User: How can a small helical binder cover exposed hydrophobic side chains while satisfying the polar groups beside them? That is the problem at this site on a two-component response regulator (FixJ domain-like) from Methylobacteriaceae.

Target: MSTPLPSPIYVVDDDPAVLQSLCFLLEGEGHRVEAFGSGACVLAAFPGPEPHYIVVDYVMPAMDGIEVFSRLRALDVRAPVVLMTGDPGVSVRRRAREIGLPLIEKPLAYEPLLAMLATGVVLSPNASP

Starting minibinder: SEELKKKLKPLNKEEVIFEVFKFVNKLEKDDDATDDDFEEVIEFLKEYADILGSPMVSRLIEYVKKAKKKKKKKKKKQ

Computed backbone of the complex, before any changes:
Amino acid sequence: MSTPLPSPIYVVDDDPAVLQSLCFLLEGEGHRVEAFGSGACVLAAFPGPEPHYIVVDYVMPAMDGIEVFSRLRALDVRAPVVLMTGDPGVSVRRRAREIGLPLIEKPLAYEPLLAMLATGVVLSPNASP
Amino acid sequence: SEELKKKLKPLNKEEVIFEVFKFVNKLEKDDDATDDDFEEVIEFLKEYADILGSPMVSRLIEYVKKAKKKKKKKKKKQ
Repeated sequence: MSTPLPSPIYVVDDDPAVLQSLCFLLEGEGHRVEAFGSGACVLAAFPGPEPHYIVVDYVMPAMDGIEVFSRLRALDVRAPVVLMTGDPGVSVRRRAREIGLPLIEKPLAYEPLLAMLATGVVLSPNASP
Repeated sequence: SEELKKKLKPLNKEEVIFEVFKFVNKLEKDDDATDDDFEEVIEFLKEYADILGSPMVSRLIEYVKKAKKKKKKKKKKQ
């Protein structure tokens, strides 16, 4: 019953409804998803296997998504990262742009996220180079 | 509920899914919520099947049914 799977997508958000809805959407598209309730939780997964993608919420207690991104890069985690926010202000958009961190708006921006994930994910068991 | 319907009217598919999970989570935690509250969500989702796509709506309905069943088990244990 062992099936080789592509690297998972890590989703980081302290809001259970955001985690549930994003997992629901991504799993419906065939992705494997691992959910983390905080920045500290996702950072604790490293050093370790790199996920295919990391989707991180901006507003979280103790450690916001920009800080999570900075710490991931400091740990030499090279997985692509995208920042989520429910109500992006001008300041958040500017800060994300300055560090080259793509930003999507919850939940309106799931379609662009799915497009970004499709360019780097091989999910077919019959895929050939 | 009428509150859920009113909030969801201007939303796209993804926003609807998020708001459904959010609303169901509130029902799960609300001691005054009844089976009828969960059934209203299910009936709302059935009205959207032609727009959202049947497989996605079926998955959401199953989630709401699980949440309803889970809350019943919690009430029995209390």

Model: The binder's helix 2 lies along the target helix bearing A17, Q20, S21, F24 and L25, while its helix 4 also reaches target Q20 and F24. All structures and outcomes here are model predictions, untested by experiment.

User: Does changing the binder with I17V and A33S cost us any binding?

Model: No, predicted binding improves, and this candidate becomes the baseline. In helix 2, the smaller valine keeps isoleucine's contacts with target S21, F24 and L25. Loop residue 33 makes no lasting target contact either way, so the contacts don't explain the gain.

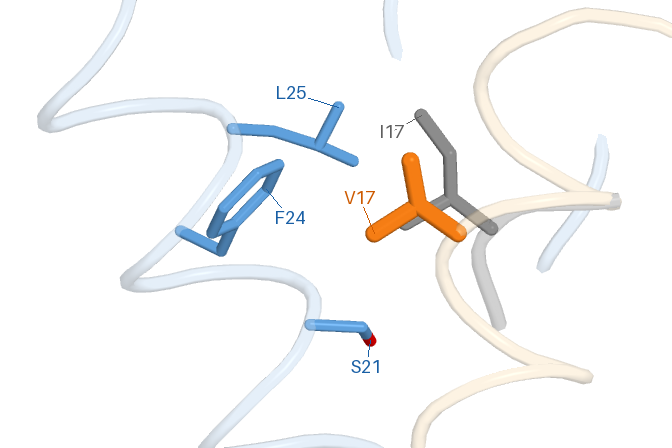
I17V is shown with target S21, F24 and L25, the old side chain gray, the new one orange and the target's residues blue. Here and below, any dashes link polar atoms that lie close in one sampled model; only those that persist from model to model count as bonds in the text.

User: Do E15M and F21I push affinity up or down?

Model: Down, by prediction, so the baseline stays. Binder residue 15 trades target L108 for P107, isoleucine loses the ring's contact with target A17, and binder V17 leaves target S21. Thinner coverage of the target helix may be responsible.

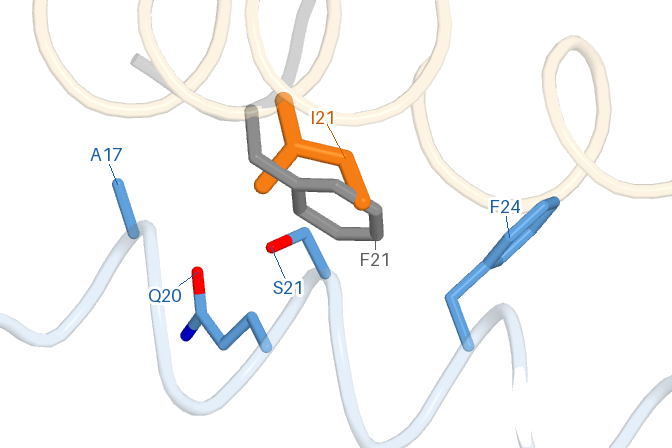
F21I is shown with target A17, Q20, S21 and F24.

User: Would F21I help or hurt alongside E15D?

Model: It is predicted to hurt badly, leaving no reliable placement for the binder. Only residue 15 differs from the previous candidate, suggesting that short, charged aspartate suits the target's P107 and L108 less than methionine does here.

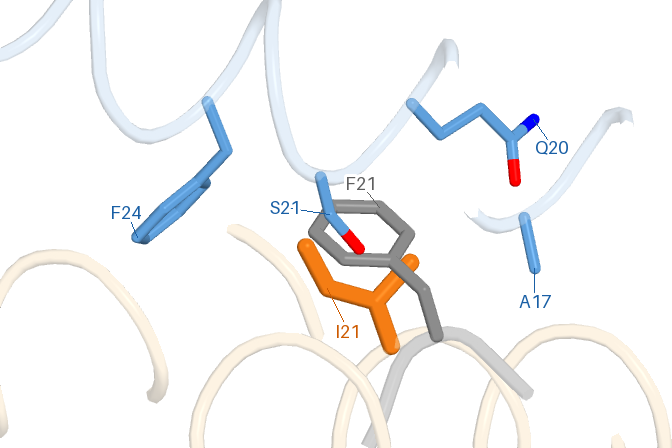
F21I appears beside target A17, Q20, S21 and F24.

User: Is there a cost to V17A with L60E?

Model: Yes, a large predicted loss, with no dependable binding arrangement. Binder V17 and L60 meet target F24 from different helices. Shrinking one and charging the other probably spoils that ring's hydrophobic surroundings.

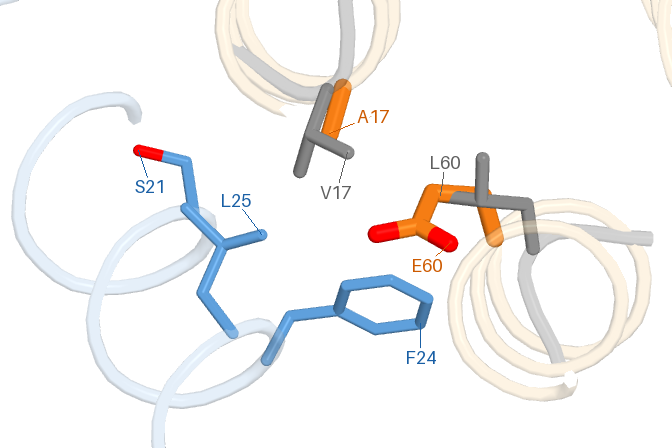
V17A and L60E are laid onto the baseline's pose beside target S21, F24 and L25.

User: Which way do F18Y and M56N move affinity?

Model: Up, in the model, and both join the baseline. Tyrosine keeps the ring against target A17 and V18, gives up target S21, and adds a hydrogen bond to target D15. Binder residue 56 still touches target F24. The new hydroxyl plausibly helps, though neither change is tested alone.

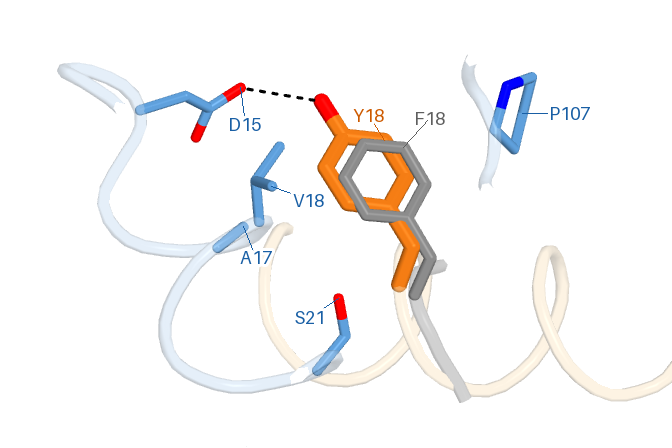
F18Y is shown with target D15, A17, V18, S21 and P107.

User: Would F21L with K22R help or hurt?

Model: Hurt, and heavily, the prediction says. Leucine keeps target Q20 and S21 but loses A17 and F24, which the broader phenylalanine spans. Binder residue 22 only grazes target A17 either way, and a new contact between binder K13 and target Y110 doesn't compensate.

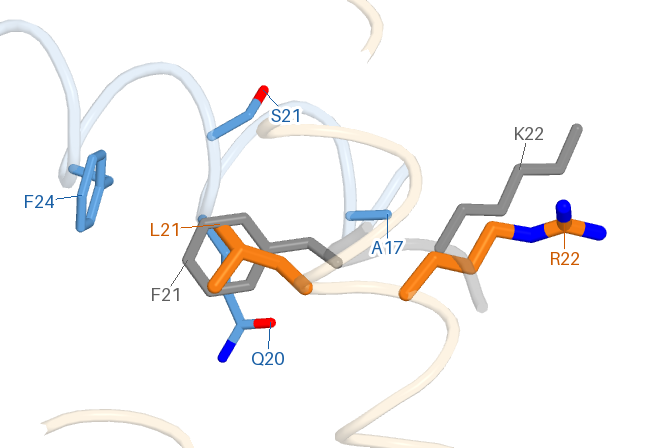
F21L and K22R appear with target A17, Q20, S21 and F24.

User: Do we lose anything with E14M and F21E?

Model: Yes, predicted binding falls sharply, and the binder's position becomes uncertain. In the baseline, E14 rests against target L25 and Y110, and F21 covers the middle of the site. Putting a carboxylate in place of that ring is the likelier problem.

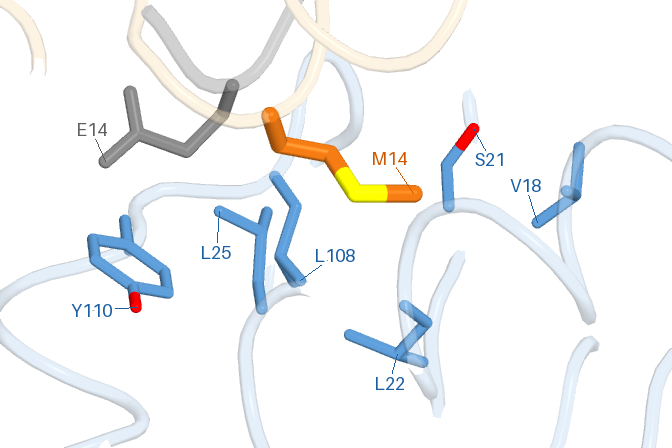
E14M is shown with target residues including L25, L108 and Y110.

User: I'd welcome your opinion on whether N25K and R59Q raise or lower affinity.

Model: They lower predicted affinity greatly, with no trustworthy pose. Binder N25 hydrogen-bonds to target Q20, and binder R59 to the backbone of target F24. Replacements with different lengths and charges may fail to make those bonds.

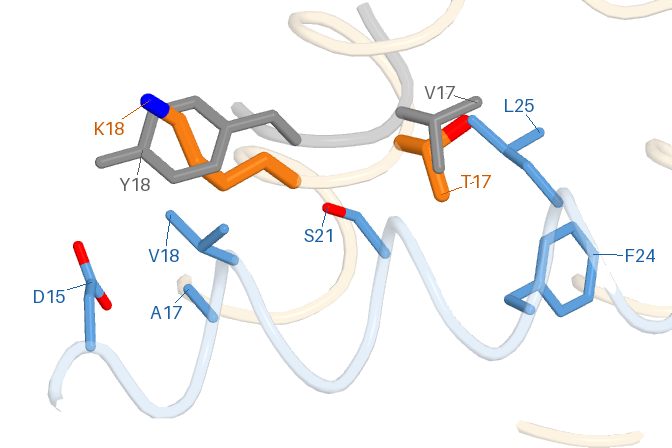
V17T and Y18K are shown with target D15, A17, V18, S21, F24 and L25.

User: Would the pair V17T and Y18K help or hurt?

Model: Hurt considerably, in the model. Threonine keeps valine's contacts but brings a hydroxyl among hydrophobic neighbors. Lysine still touches target A17 and V18 but lacks the hydrogen bond to target D15, despite its opposite charge. The binder shifts, and its F21 loses target A17.

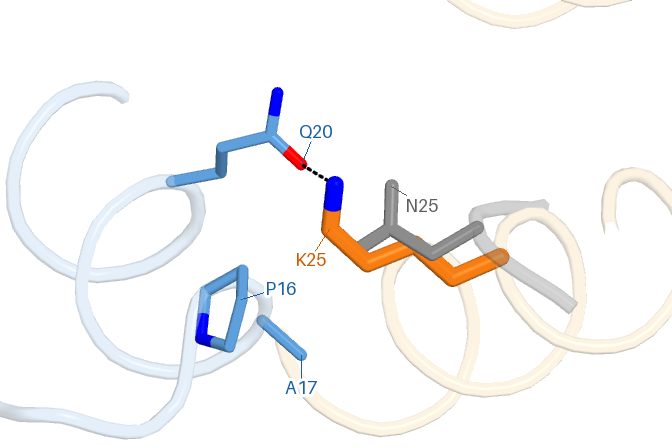
N25K is shown with target P16, A17 and Q20.

User: Do P10G and E14P cost us binding?

Model: No, computed binding improves, and both enter the baseline. Proline keeps glutamate's contacts with target L25 and Y110, and its uncharged ring may suit them better while being tolerated near the start of helix 2. Loop residue 10 has no stable target contact, but could contribute indirectly.

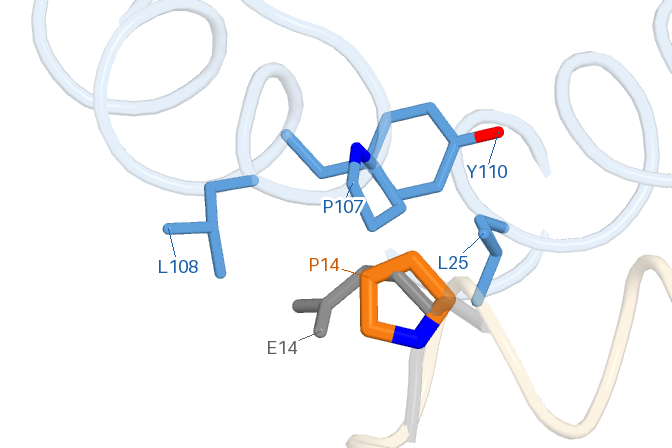
E14P appears with target L25, P107, L108 and Y110.

User: Does affinity rise or fall with E15I and L60W?

Model: Predicted affinity falls steeply, and no convincing complex emerges. In the baseline, E15 touches target P107 and binder L60 touches target F24. Tryptophan may be too bulky there, though isoleucine could share the blame.

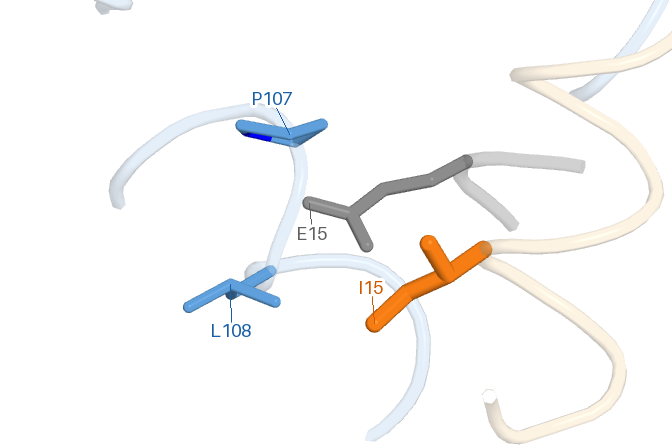
E15I is shown with target P107 and L108.

User: Would K22D and K75R help or hurt?

Model: Neither, really: predicted binding holds, and the baseline stays. Aspartate sits more fully against target A17 than lysine does, but approaches the negative charge of target D15, so the effects may cancel. Binder residue 75 makes no sustained target contact.

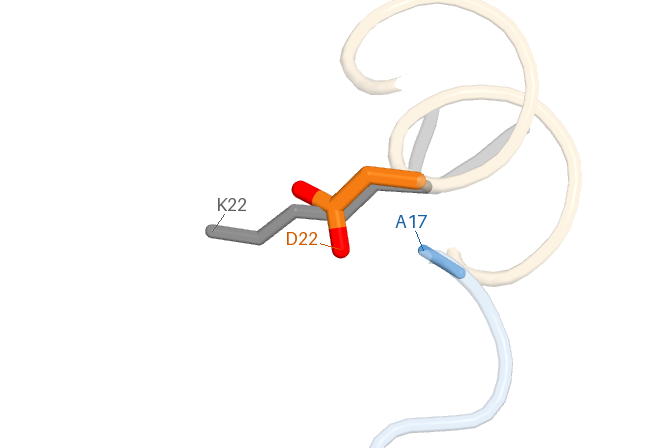
K22D is shown beside target A17.

User: Is any binding lost with N12S and P55R?

Model: No, the model predicts a gain, and both are carried forward. Loop residue 12 still only brushes target L108, and helix 4 residue 55 has no persistent target contact. Elsewhere, binder E15 gains target L108 and binder Y18 gains target P107, suggesting an indirect improvement in fit.

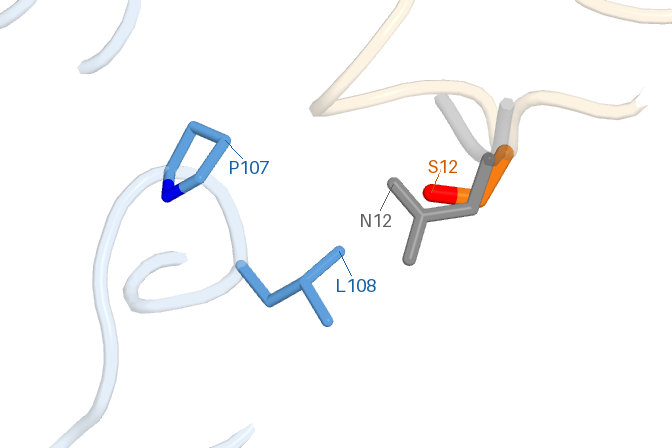
N12S appears with target P107 and L108.

User: Do R59Y and Y63F send affinity up or down?

Model: Far down, by prediction. The new rings touch target F24 and Q20 respectively, but the hydrogen bonds to both disappear, and binder K13 loses target L25. Contact alone seems a poor substitute for these polar links from helix 4.

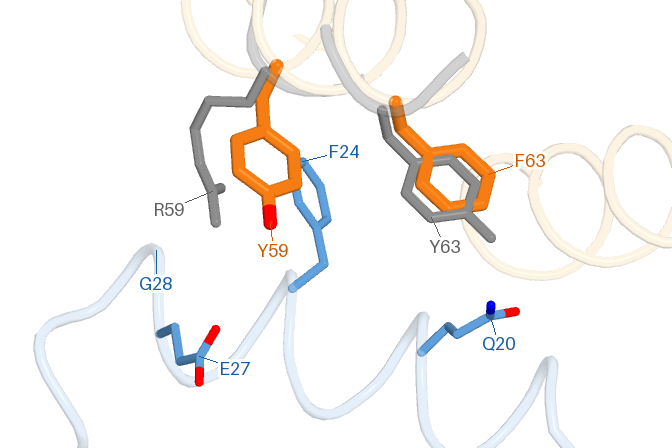
R59Y and Y63F are shown with target Q20, F24, E27 and G28.

User: Would P14A with Y18W help or hurt the interaction?

Model: It is expected to hurt. Alanine keeps target Y110 but loses L108. Tryptophan adds target S21, and binder K22 settles against target A17, but the hydrogen bond to target D15 is gone. The extra contact apparently cannot repay those losses.

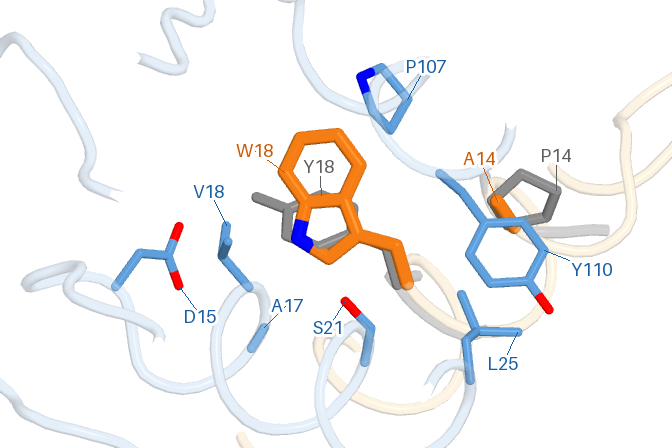
P14A and Y18W appear with target residues including D15, S21, P107 and Y110.

User: Do V17I and Y18D carry a cost?

Model: Yes, a severe predicted one, leaving the pose unresolved. Isoleucine is accommodated in the starting design, so suspicion falls mainly on aspartate, which removes the ring and could repel target D15.

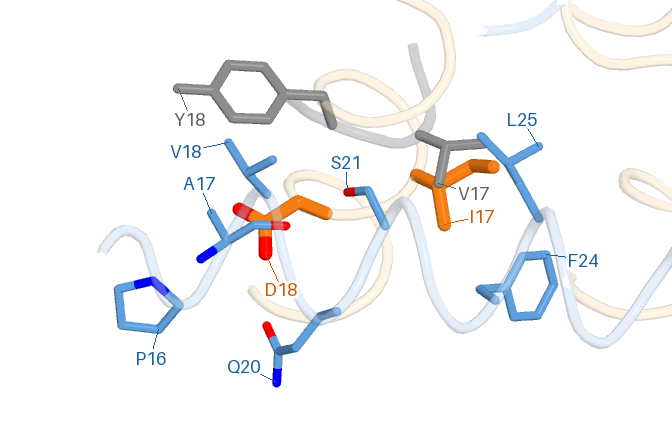
V17I and Y18D are shown with target residues including A17, V18, S21 and F24.

User: Where do Y18I and R59I take affinity?

Model: Sharply down in the model, with no reliable placement. Neither isoleucine side chain can replace the baseline's hydrogen bonds to target D15 and the target F24 backbone, which plausibly explains the drop.

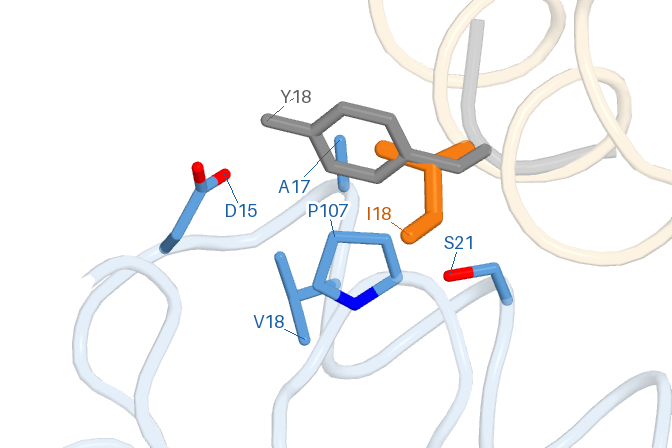
Y18I appears with target D15, A17, V18, S21 and P107.

User: Would R59I help or hurt when paired with L60M?

Model: The pair hurts predicted binding greatly. Both residues still touch target F24, but the bond to its backbone is lost. Binder Y63 gains packing against target Q20, while binder K13 loses target L25. This again suggests that arginine's hydrogen bond matters, without isolating it.

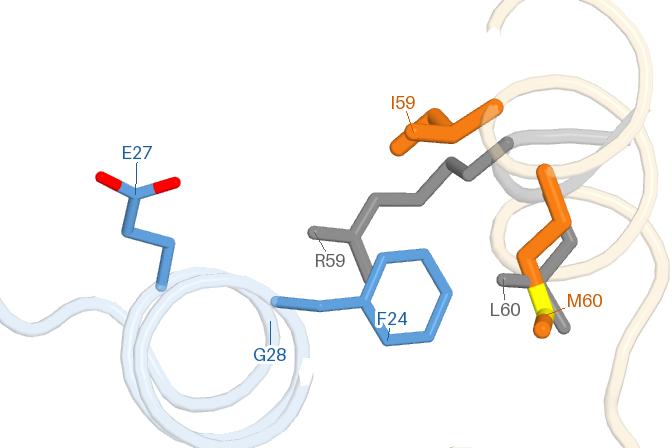
R59I and L60M are shown with target F24, E27 and G28.

User: Do Y18K and L60K cost us anything?

Model: Yes, modelled binding is much poorer, and the pose is uncertain. Lysines replace both the ring against target A17, V18 and P107 and the leucine against target F24, probably putting charge where it is costly to bury.

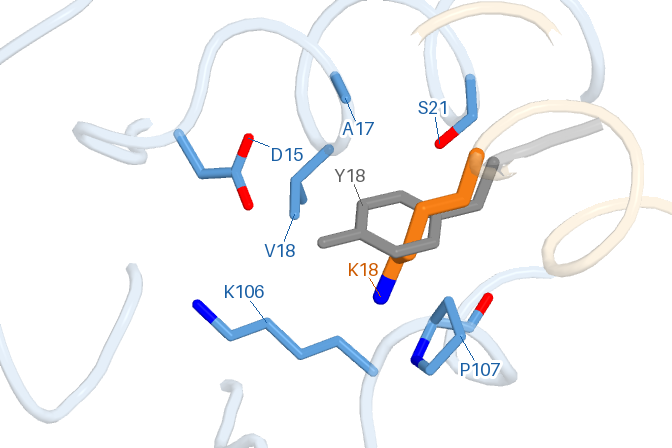
Y18K is laid onto the baseline's pose near target D15, A17, V18 and P107, among others.

User: Which design comes out best overall?

Model: The baseline carrying P10G, N12S, E14P, I17V, F18Y, A33S, P55R and M56N. Its predicted binding is far better than the start's, and its interface is modelled with confidence.

Final design: SEELKKKLKGLSKPEVVYEVFKFVNKLEKDDDSTDDDFEEVIEFLKEYADILGSRNVSRLIEYVKKAKKKKKKKKKKQ

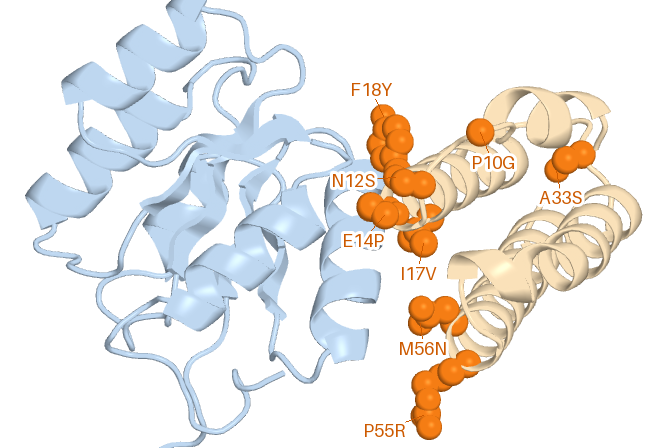
The final complex shows the target in pale blue and the binder in pale orange, with side chains that differ from the start as orange spheres.

User: What does this target want from a binder?

Model: Since changes come in pairs, individual preferences are inferences. On binder helix 2, the predictions favor phenylalanine at 21 to span target A17 to F24, and tyrosine at 18 to combine ring contact with a hydrogen bond to target D15. They favor compact nonpolar residues nearby: valine at 17 against target F24 and L25, and proline at 14 against target L108 and Y110. Binder E15 stays beside target P107 and L108.

On helix 4, they favor leucine at 60 against target F24 and arginine at 59 to reach its backbone, while binder Y63 joins N25 from helix 2 in hydrogen-bonding to target Q20. They disfavor charge at binder positions 18, 21 and 60, aliphatic replacements for the rings at 18 and 21, and trading hydrogen bonds for hydrophobic bulk.